This site asks a binder to cover exposed hydrophobic side chains while accommodating the carboxylates right beside them, which are costly to strip of water without a polar partner. The target was a protein annotated as a nuclear pore complex subunit from Bacteroidota, possibly a single domain of it, and the binder was a nanobody. All structures and outcomes were computed rather than measured, with each mutation judged by how a structure prediction model rated the interface.

Target sequence: MKPFESHEKEDSPFVIMDAENNNFMISGKSLPEDTFSFYGPILAWLKEYSANPNPKTEFNFKLIYFNTATSKSIVDILILLENIKKCGHDVIVKWHYPEDDEDIQDSGEEFANIIDIPFEQIPYEY

Starting nanobody: QVQLVESGGGLVQAEGSLRLSCLVSGDVPYIFSLGWYRQAPGKQREFVARIYSKGTTKYADSVRGRFTISKDNSKKTLYLQMGSLQPEDTAVYYCRLKNFESYWGQGTQVTVSS

A model of the two together, with the target as the first chain:
Amino acid sequence: MKPFESHEKEDSPFVIMDAENNNFMISGKSLPEDTFSFYGPILAWLKEYSANPNPKTEFNFKLIYFNTATSKSIVDILILLENIKKCGHDVIVKWHYPEDDEDIQDSGEEFANIIDIPFEQIPYEY
Amino acid sequence: QVQLVESGGGLVQAEGSLRLSCLVSGDVPYIFSLGWYRQAPGKQREFVARIYSKGTTKYADSVRGRFTISKDNSKKTLYLQMGSLQPEDTAVYYCRLKNFESYWGQGTQVTVSS
Repeated sequence: MKPFESHEKEDSPFVIMDAENNNFMISGKSLPEDTFSFYGPILAWLKEYSANPNPKTEFNFKLIYFNTATSKSIVDILILLENIKKCGHDVIVKWHYPEDDEDIQDSGEEFANIIDIPFEQIPYEY
Repeated sequence: QVQLVESGGGLVQAEGSLRLSCLVSGDVPYIFSLGWYRQAPGKQREFVARIYSKGTTKYADSVRGRFTISKDNSKKTLYLQMGSLQPEDTAVYYCRLKNFESYWGQGTQVTVSS
């Protein structure tokens, strides 16, 4: 399956989804002008991936901040990942947060409590 | 539209107990968490307690062991049972519903006399 990549911009995160190298990451700021146009292709890629996923998928979020519209897209991503797990493949989400950022940390806890997949909260130094 | 109405505040003596209620009305497709915050005069609003959609709870260190958050889904009501109250607990207490956005009540005054 061809990798998906989107370059980091001022208001858009870096995205890499590479099944062959088992590399899945969304990082940076997420304030896209049109959230549907930005996340729609990401969701479409993940939906195709979910038909033949890797035995184990490790999906990484490393966001420094994001808006409400992005939160809705994150939930859609998490639902797709939960469906992969329900079909018998291992899935883990790694939520990276700046160690002194309670808002990002709290968002990770909230997402972990609405989905039934393993969530790992990973602090990092800024 | 979501509306939050707090009740149960009042004046209570130190070491006393009080139970706050928050009635949630409206139609919200996702609830990430429900919580209580408080604000004393001249201070910033601070976190008190939170209950997540799966029932897990979190407490501020200052209230752990004295306060208990709970909910009754059939009554659409969030509760805060406050025990061993101290004058430092005097504040306006706010109910918060978090989904993709935050929704706040108007607050209820709690006053703890020495």

Numbering is sequential along each chain, with no antibody scheme. The mostly helical target site included an acidic stretch (D106, E109, E110), nonpolar V75, F111 and I114, and polar T68, S71, K72 and N113. All mutations were in the nanobody, and each variant was compared with the baseline, the best design up to that point.

## K58F

K58 in CDR2 formed salt bridges with target D106 and E109. With phenylalanine there, the variant scored far below the baseline. The model could not place it reliably, perhaps because an uncharged ring offers those carboxylates no comparable partner.

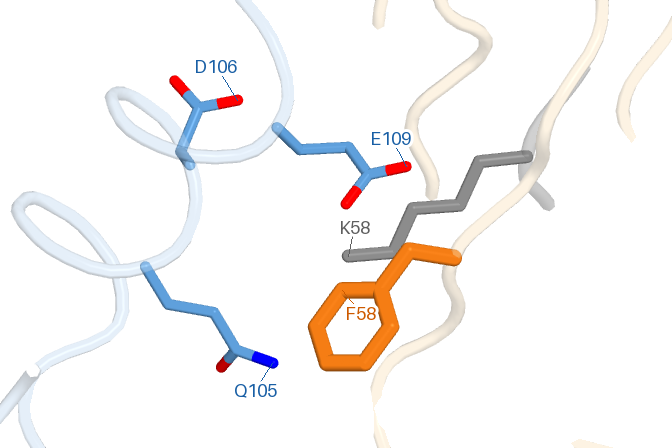
K58F near target Q105, D106 and E109, with the old side chain in gray, the new one in orange and target residues in blue. Dashes in these pictures mark polar contacts in a single prediction; the text goes by what most predictions agree on, which may be fewer bonds.

## N99S

N99 in CDR3 had no consistent contact with the target. Serine came out ahead in the prediction, and N99S became the baseline. It made no consistent contact either, but binder K98 now lay against target E110, while binder S53 lost its hydrogen bond to the backbone of target N113. An indirect effect on the loop is plausible, though the contacts do not settle it.

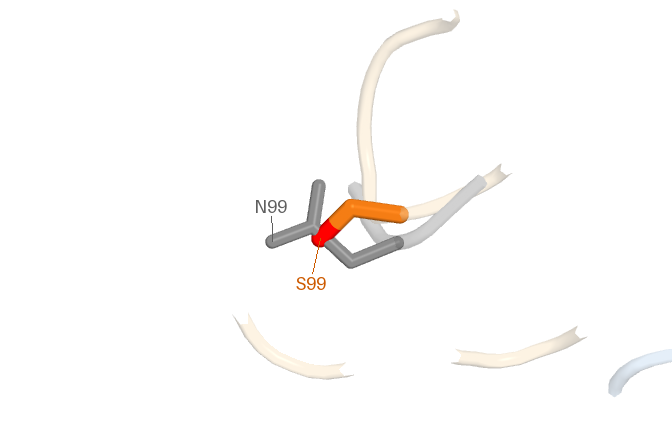
N99S, with no target residue close enough to be drawn.

## Y30E

Y30 in CDR1 only grazed target I114. Computed binding went down sharply with glutamate, and the binding mode became uncertain. So light a contact hardly explains this, but a carboxylate may be poorly tolerated beside a hydrophobic surface.

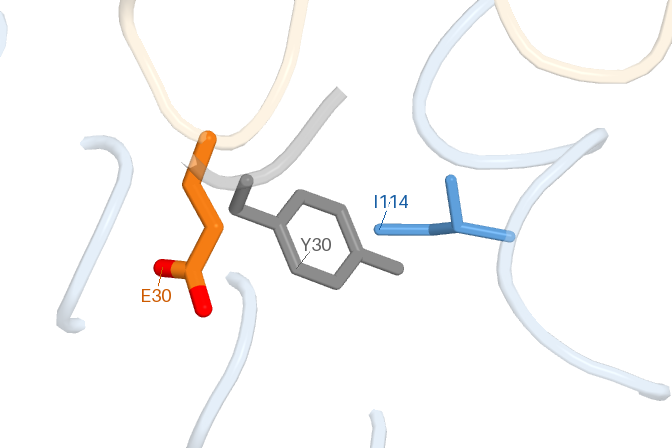
Y30E beside target I114.

## Y52E

Y52 in CDR2 hydrogen-bonded to target E109 and rested against E109, E110 and N113. Glutamate was predicted to be strongly deleterious, leaving no dependable complex. It probably hurt both by removing the ring and by putting negative charge against acidic residues.

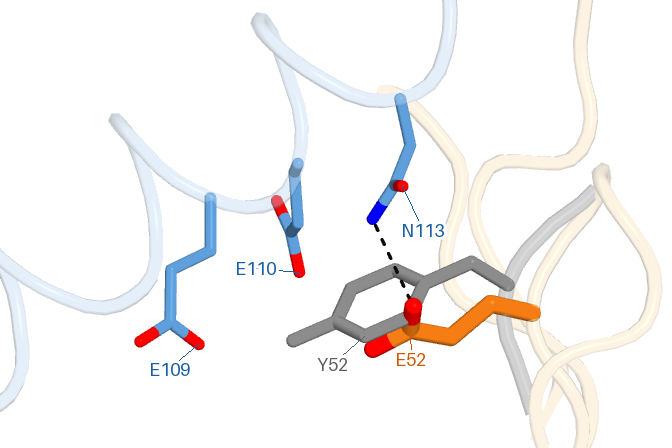
Y52E with target E109, E110 and N113.

## Y52H

Histidine replaced the same tyrosine, which lay across target E109, E110 and N113. Predicted binding was essentially unchanged, and the baseline was kept. H52 still covered E110 and N113 but lost E109, as did binder K58. Taken with Y52E, this suggests that a ring without negative charge mattered more than the hydrogen bond to E109.

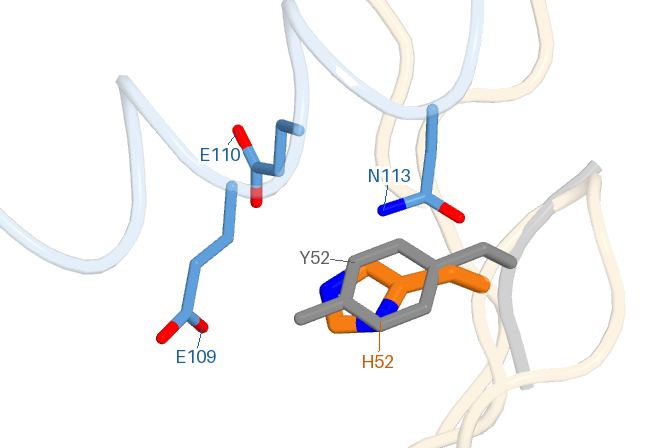
Y52H with target E109, E110 and N113.

## K98R/E101D

In CDR3, K98 lay against target E110 and formed a salt bridge with it, while E101 brushed target T68. The double variant scored below the baseline. R98 kept the E110 interactions, and new hydrogen bonds joined D101 to T68 and binder S33 to E110. These contacts do not explain the decline, and this variant alone could not assign it to either mutation.

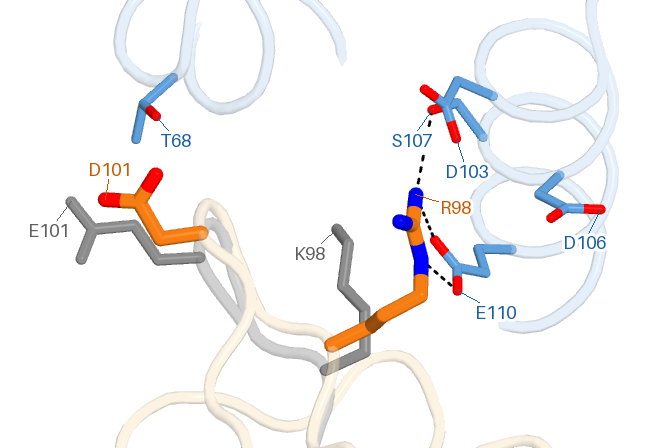
K98R/E101D with target T68, D103, D106, S107 and E110.

## F100V

F100 in CDR3 sat against target T68, S71, K72 and V75, with a backbone hydrogen bond to T68. Valine came out far behind in the prediction, with no well-defined placement. Although hydrophobic, it is short and branched, and probably could not span the surface that the ring covered.

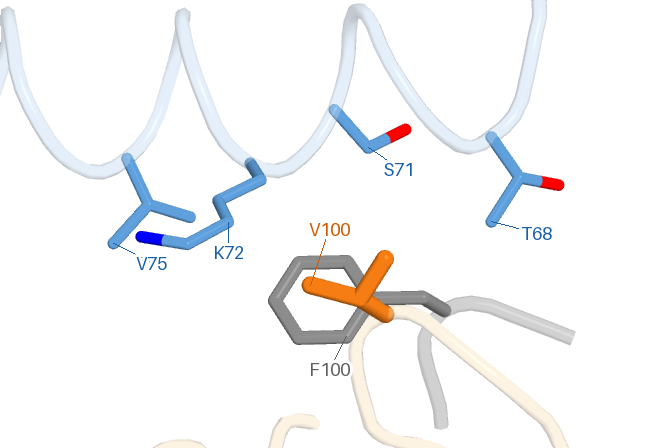
F100V with target T68, S71, K72 and V75.

## K98N

This mutation replaced the lysine paired with target E110 by a shorter, neutral amide. Predicted binding was reduced. N98 and binder S33 both hydrogen-bonded to E110, but apparently did not make up for the lost salt bridge and side-chain packing.

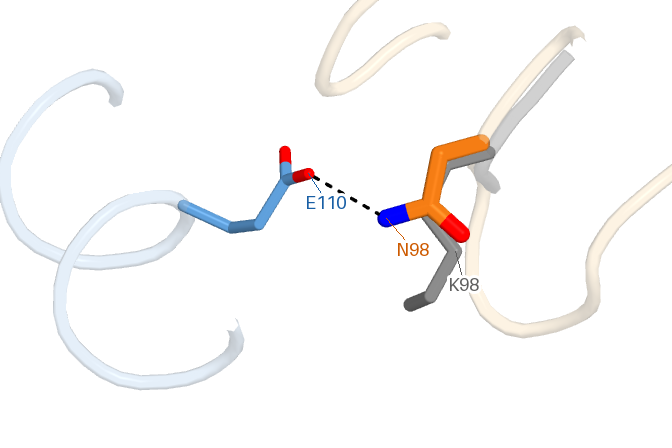
K98N facing target E110.

## S33R

S33 in CDR1 made only marginal contact with target E110. Arginine scored far below the baseline, and the model found no convincing arrangement. Its charge suits an acidic surface in principle, so the likelier problem was too much bulk near binder K98, which already engaged E110.

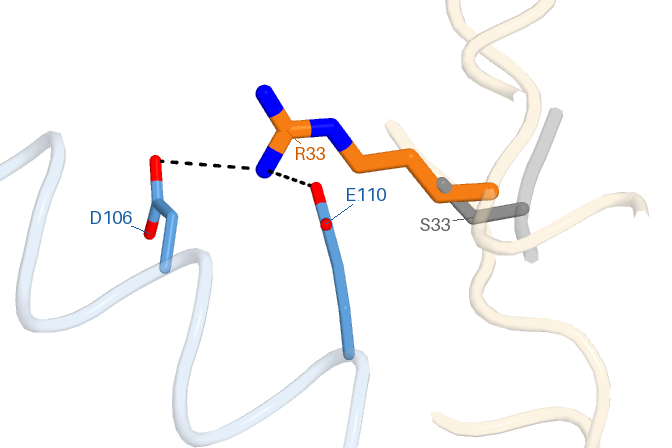
S33R near target D106 and E110.

## K98R

Here the lysine bridging to target E110 became arginine with no other mutation. Computed binding went down. R98 retained the salt bridge and packing, and binder S33 gained a hydrogen bond to E110, but binder F32 lost contact with target F111. The broader guanidinium may have fitted less well. This mutation was enough to lower the prediction without E101D.

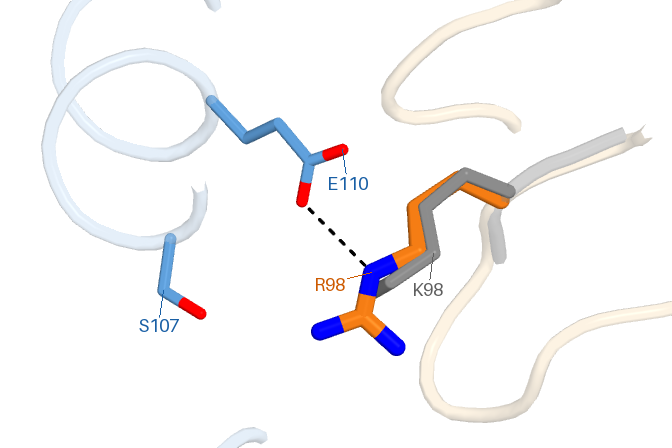
K98R with target S107 and E110.

## K54L

K54 in CDR2 lay along target N113 and I114 and hydrogen-bonded to the backbone of I115. Leucine was predicted to be deleterious. It preserved the packing but lost the hydrogen bond, and binder R50 lost its salt bridge with target D106. The position seemed to need a polar tip as well as a hydrocarbon stem.

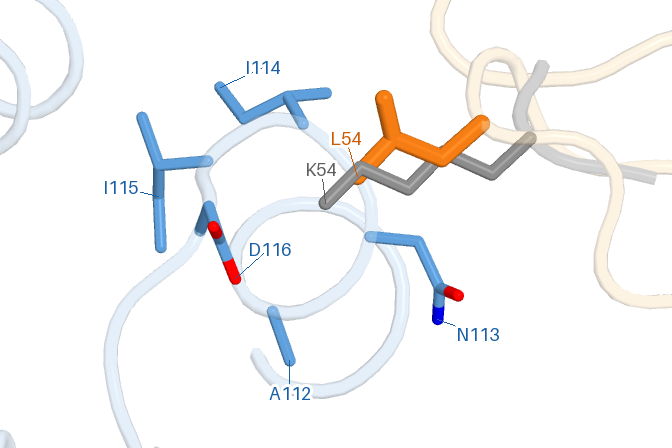
K54L beside the target stretch from A112 to D116.

## F100Q

Glutamine replaced the phenylalanine covering target T68, S71, K72 and V75. Predicted binding was greatly reduced, and the nanobody's position became unreliable. Since neither a small hydrophobe nor a longer polar chain could substitute, the broad nonpolar ring was probably what this patch favored.

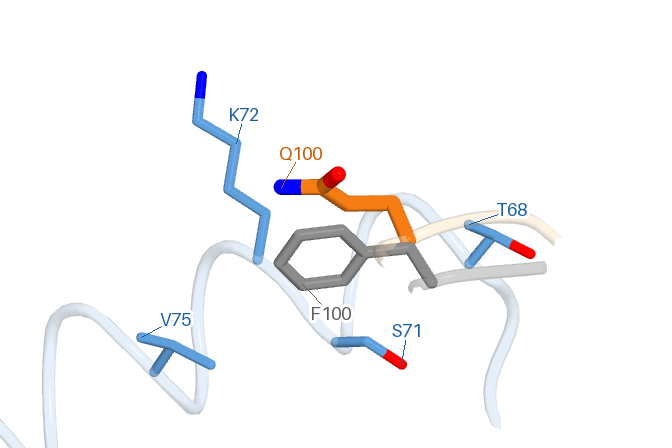
F100Q with target T68, S71, K72 and V75.

## R50K/S53A

In CDR2, R50 formed a salt bridge with target D106, and S53 lightly touched target N113 and I114. The pair came out ahead in the prediction and joined N99S in the baseline. K50 kept the bridge and A53 remained peripheral, while binder Y52 and K58 lost their polar interactions with target E109. The contacts offer no clear reason for the gain, and neither mutation can be credited separately.

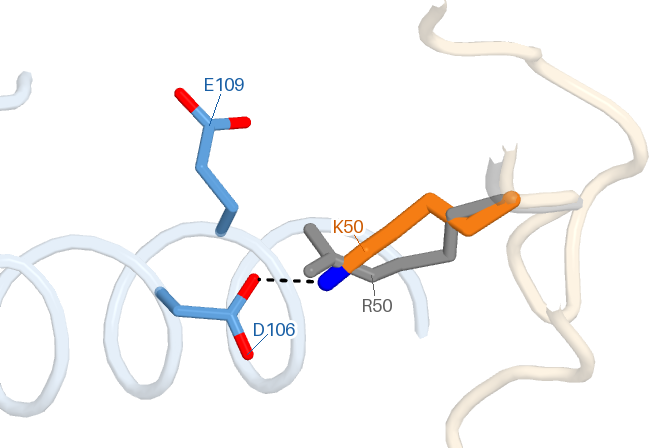
R50K near target D106 and E109.

## K98R with K50 and A53

On the updated baseline, K98 still paired with target E110, and arginine was substituted again. The variant scored below the baseline. R98 kept the bridge and added a hydrogen bond to target S107, while binder S33 and K50 engaged E110 and binder K58 regained target E109. Extra polar contacts did not bring a better prediction, and the preference for lysine may reflect shape, since the charge was the same.

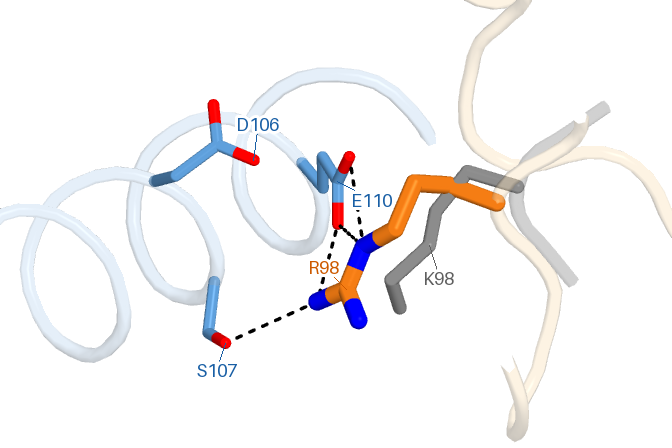
K98R with target D106, S107 and E110.

## K54W

K54 now contacted target N113 and hydrogen-bonded to the backbone of I115. Tryptophan sent computed binding down steeply, and no trustworthy complex emerged. Like leucine, it lacks lysine's flexible charged tip, and its rigid bulk probably added crowding.

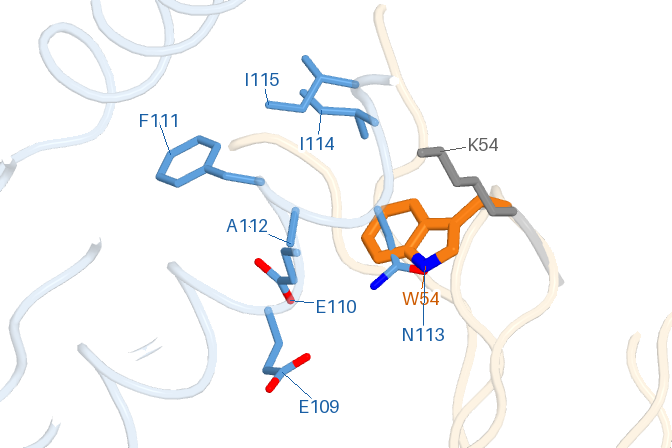
K54W laid onto the earlier design's pose, beside target E109 through I115.

## F32Y

F32 in CDR1 nestled among target V75, E110, F111 and I114. Tyrosine came out far behind in the prediction, without a credible binding mode. The only addition was a hydroxyl, which suggests that this largely nonpolar pocket had no room or no hydrogen-bond partner for it.

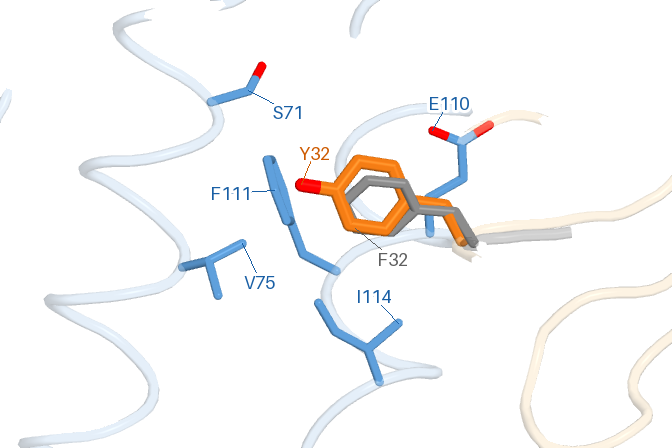
F32Y with target S71, V75, E110, F111 and I114.

## P29E

P29 in CDR1 had no persistent target contact. Glutamate was predicted to be strongly beneficial, and P29E was added to the baseline. E29 only just reached target K72, but binder Y30 settled against target V75. Binder A53 and the backbone of binder K54 engaged target N113, while binder T56 lost its hydrogen bond there. Removing proline may have let CDR1 seat better, possibly helped by attraction to K72.

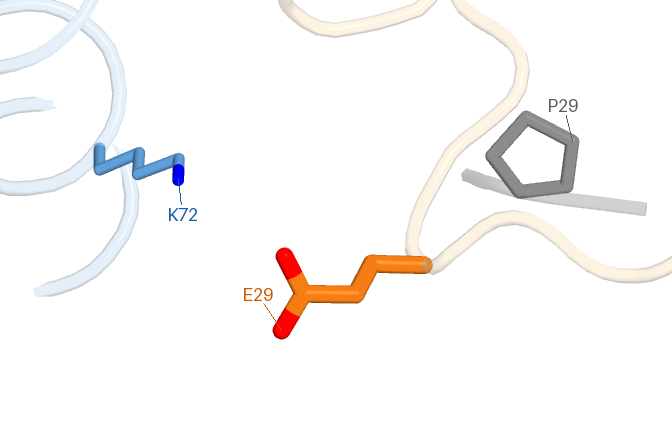
P29E near target K72, with the old binder laid onto the new pose.

## G55T

G55 in CDR2 just skimmed target N113. Threonine was predicted to be neutral, so glycine stayed. T55 made no lasting target contact, consistent with a position that faced solvent.

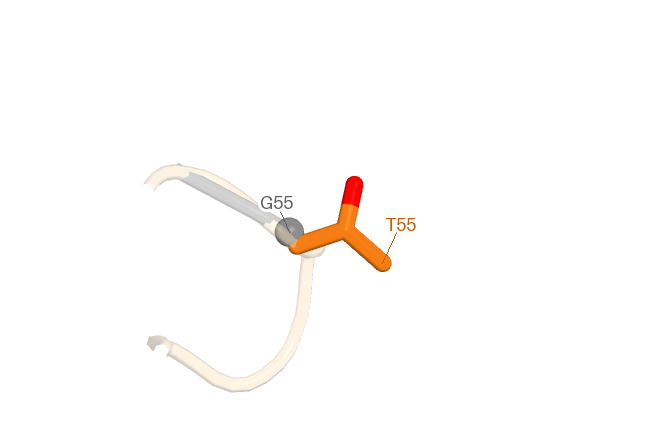
G55T, with no target residue near enough to be drawn.

## I31T/K50S

I31 in CDR1 lightly touched target I114, and K50 held the salt bridge to target D106. Together the mutations scored below the baseline. Neither new residue kept a stable target contact. Losing the bridge is a plausible cause, but a contribution from I31T cannot be excluded.

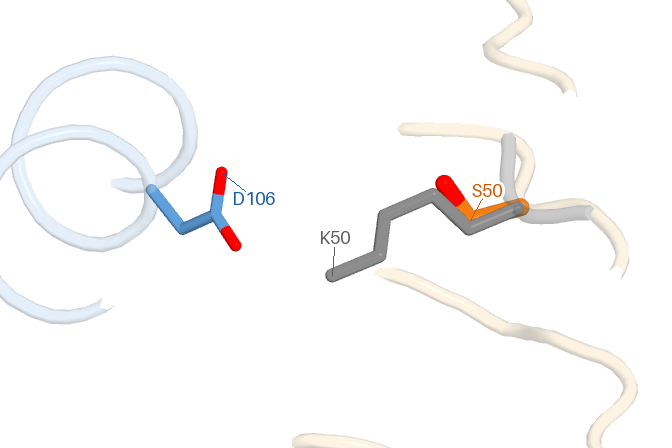
K50S near target D106.

## The resulting design

The best design carried P29E/R50K/S53A/N99S. It scored far above the starting nanobody, and its interface was modelled with confidence.

Final nanobody: QVQLVESGGGLVQAEGSLRLSCLVSGDVEYIFSLGWYRQAPGKQREFVAKIYAKGTTKYADSVRGRFTISKDNSKKTLYLQMGSLQPEDTAVYYCRLKSFESYWGQGTQVTVSS

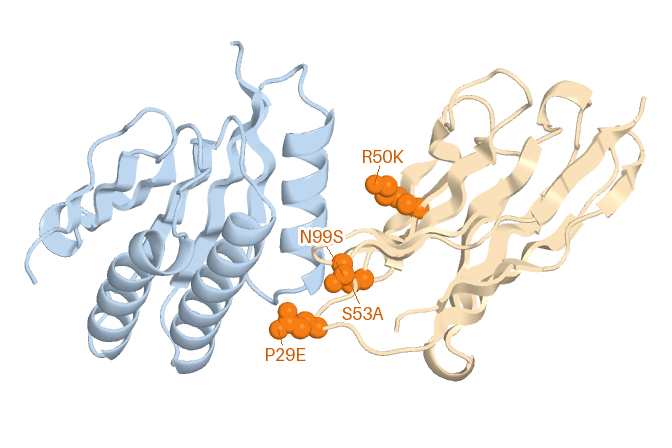
The final complex, with the target in pale blue, the binder in pale orange and side chains that differ from the start as orange spheres.

The predictions favored aromatic cover on the target's nonpolar surface. Binder F32 lay among target V75, E110, F111 and I114, binder Y30 against V75 and I114, and binder F100 across S71, K72 and V75. An added hydroxyl at 32, glutamate at 30, and valine or glutamine at 100 were all strongly disfavored.

Toward the target's acidic residues, they favored lysines: binder K98 for E110, K50 for D106, and K54 for D116 and the backbone of I115. Binder position 52 suited tyrosine or histidine over E110 and N113, and Y52 finally hydrogen-bonded to D106. Binder K58 had no clear contact in the final model, although phenylalanine there had fared very poorly earlier.

The predictions argued against glutamate at binder position 52, hydrophobes at 54, arginine at 33, and arginine or asparagine at 98. The clearest single gains came at 29 and 99, which had little or no direct contact, so the modelled interface seemed to benefit most from keeping its aromatic and lysine anchors while adjusting the loop residues beside them.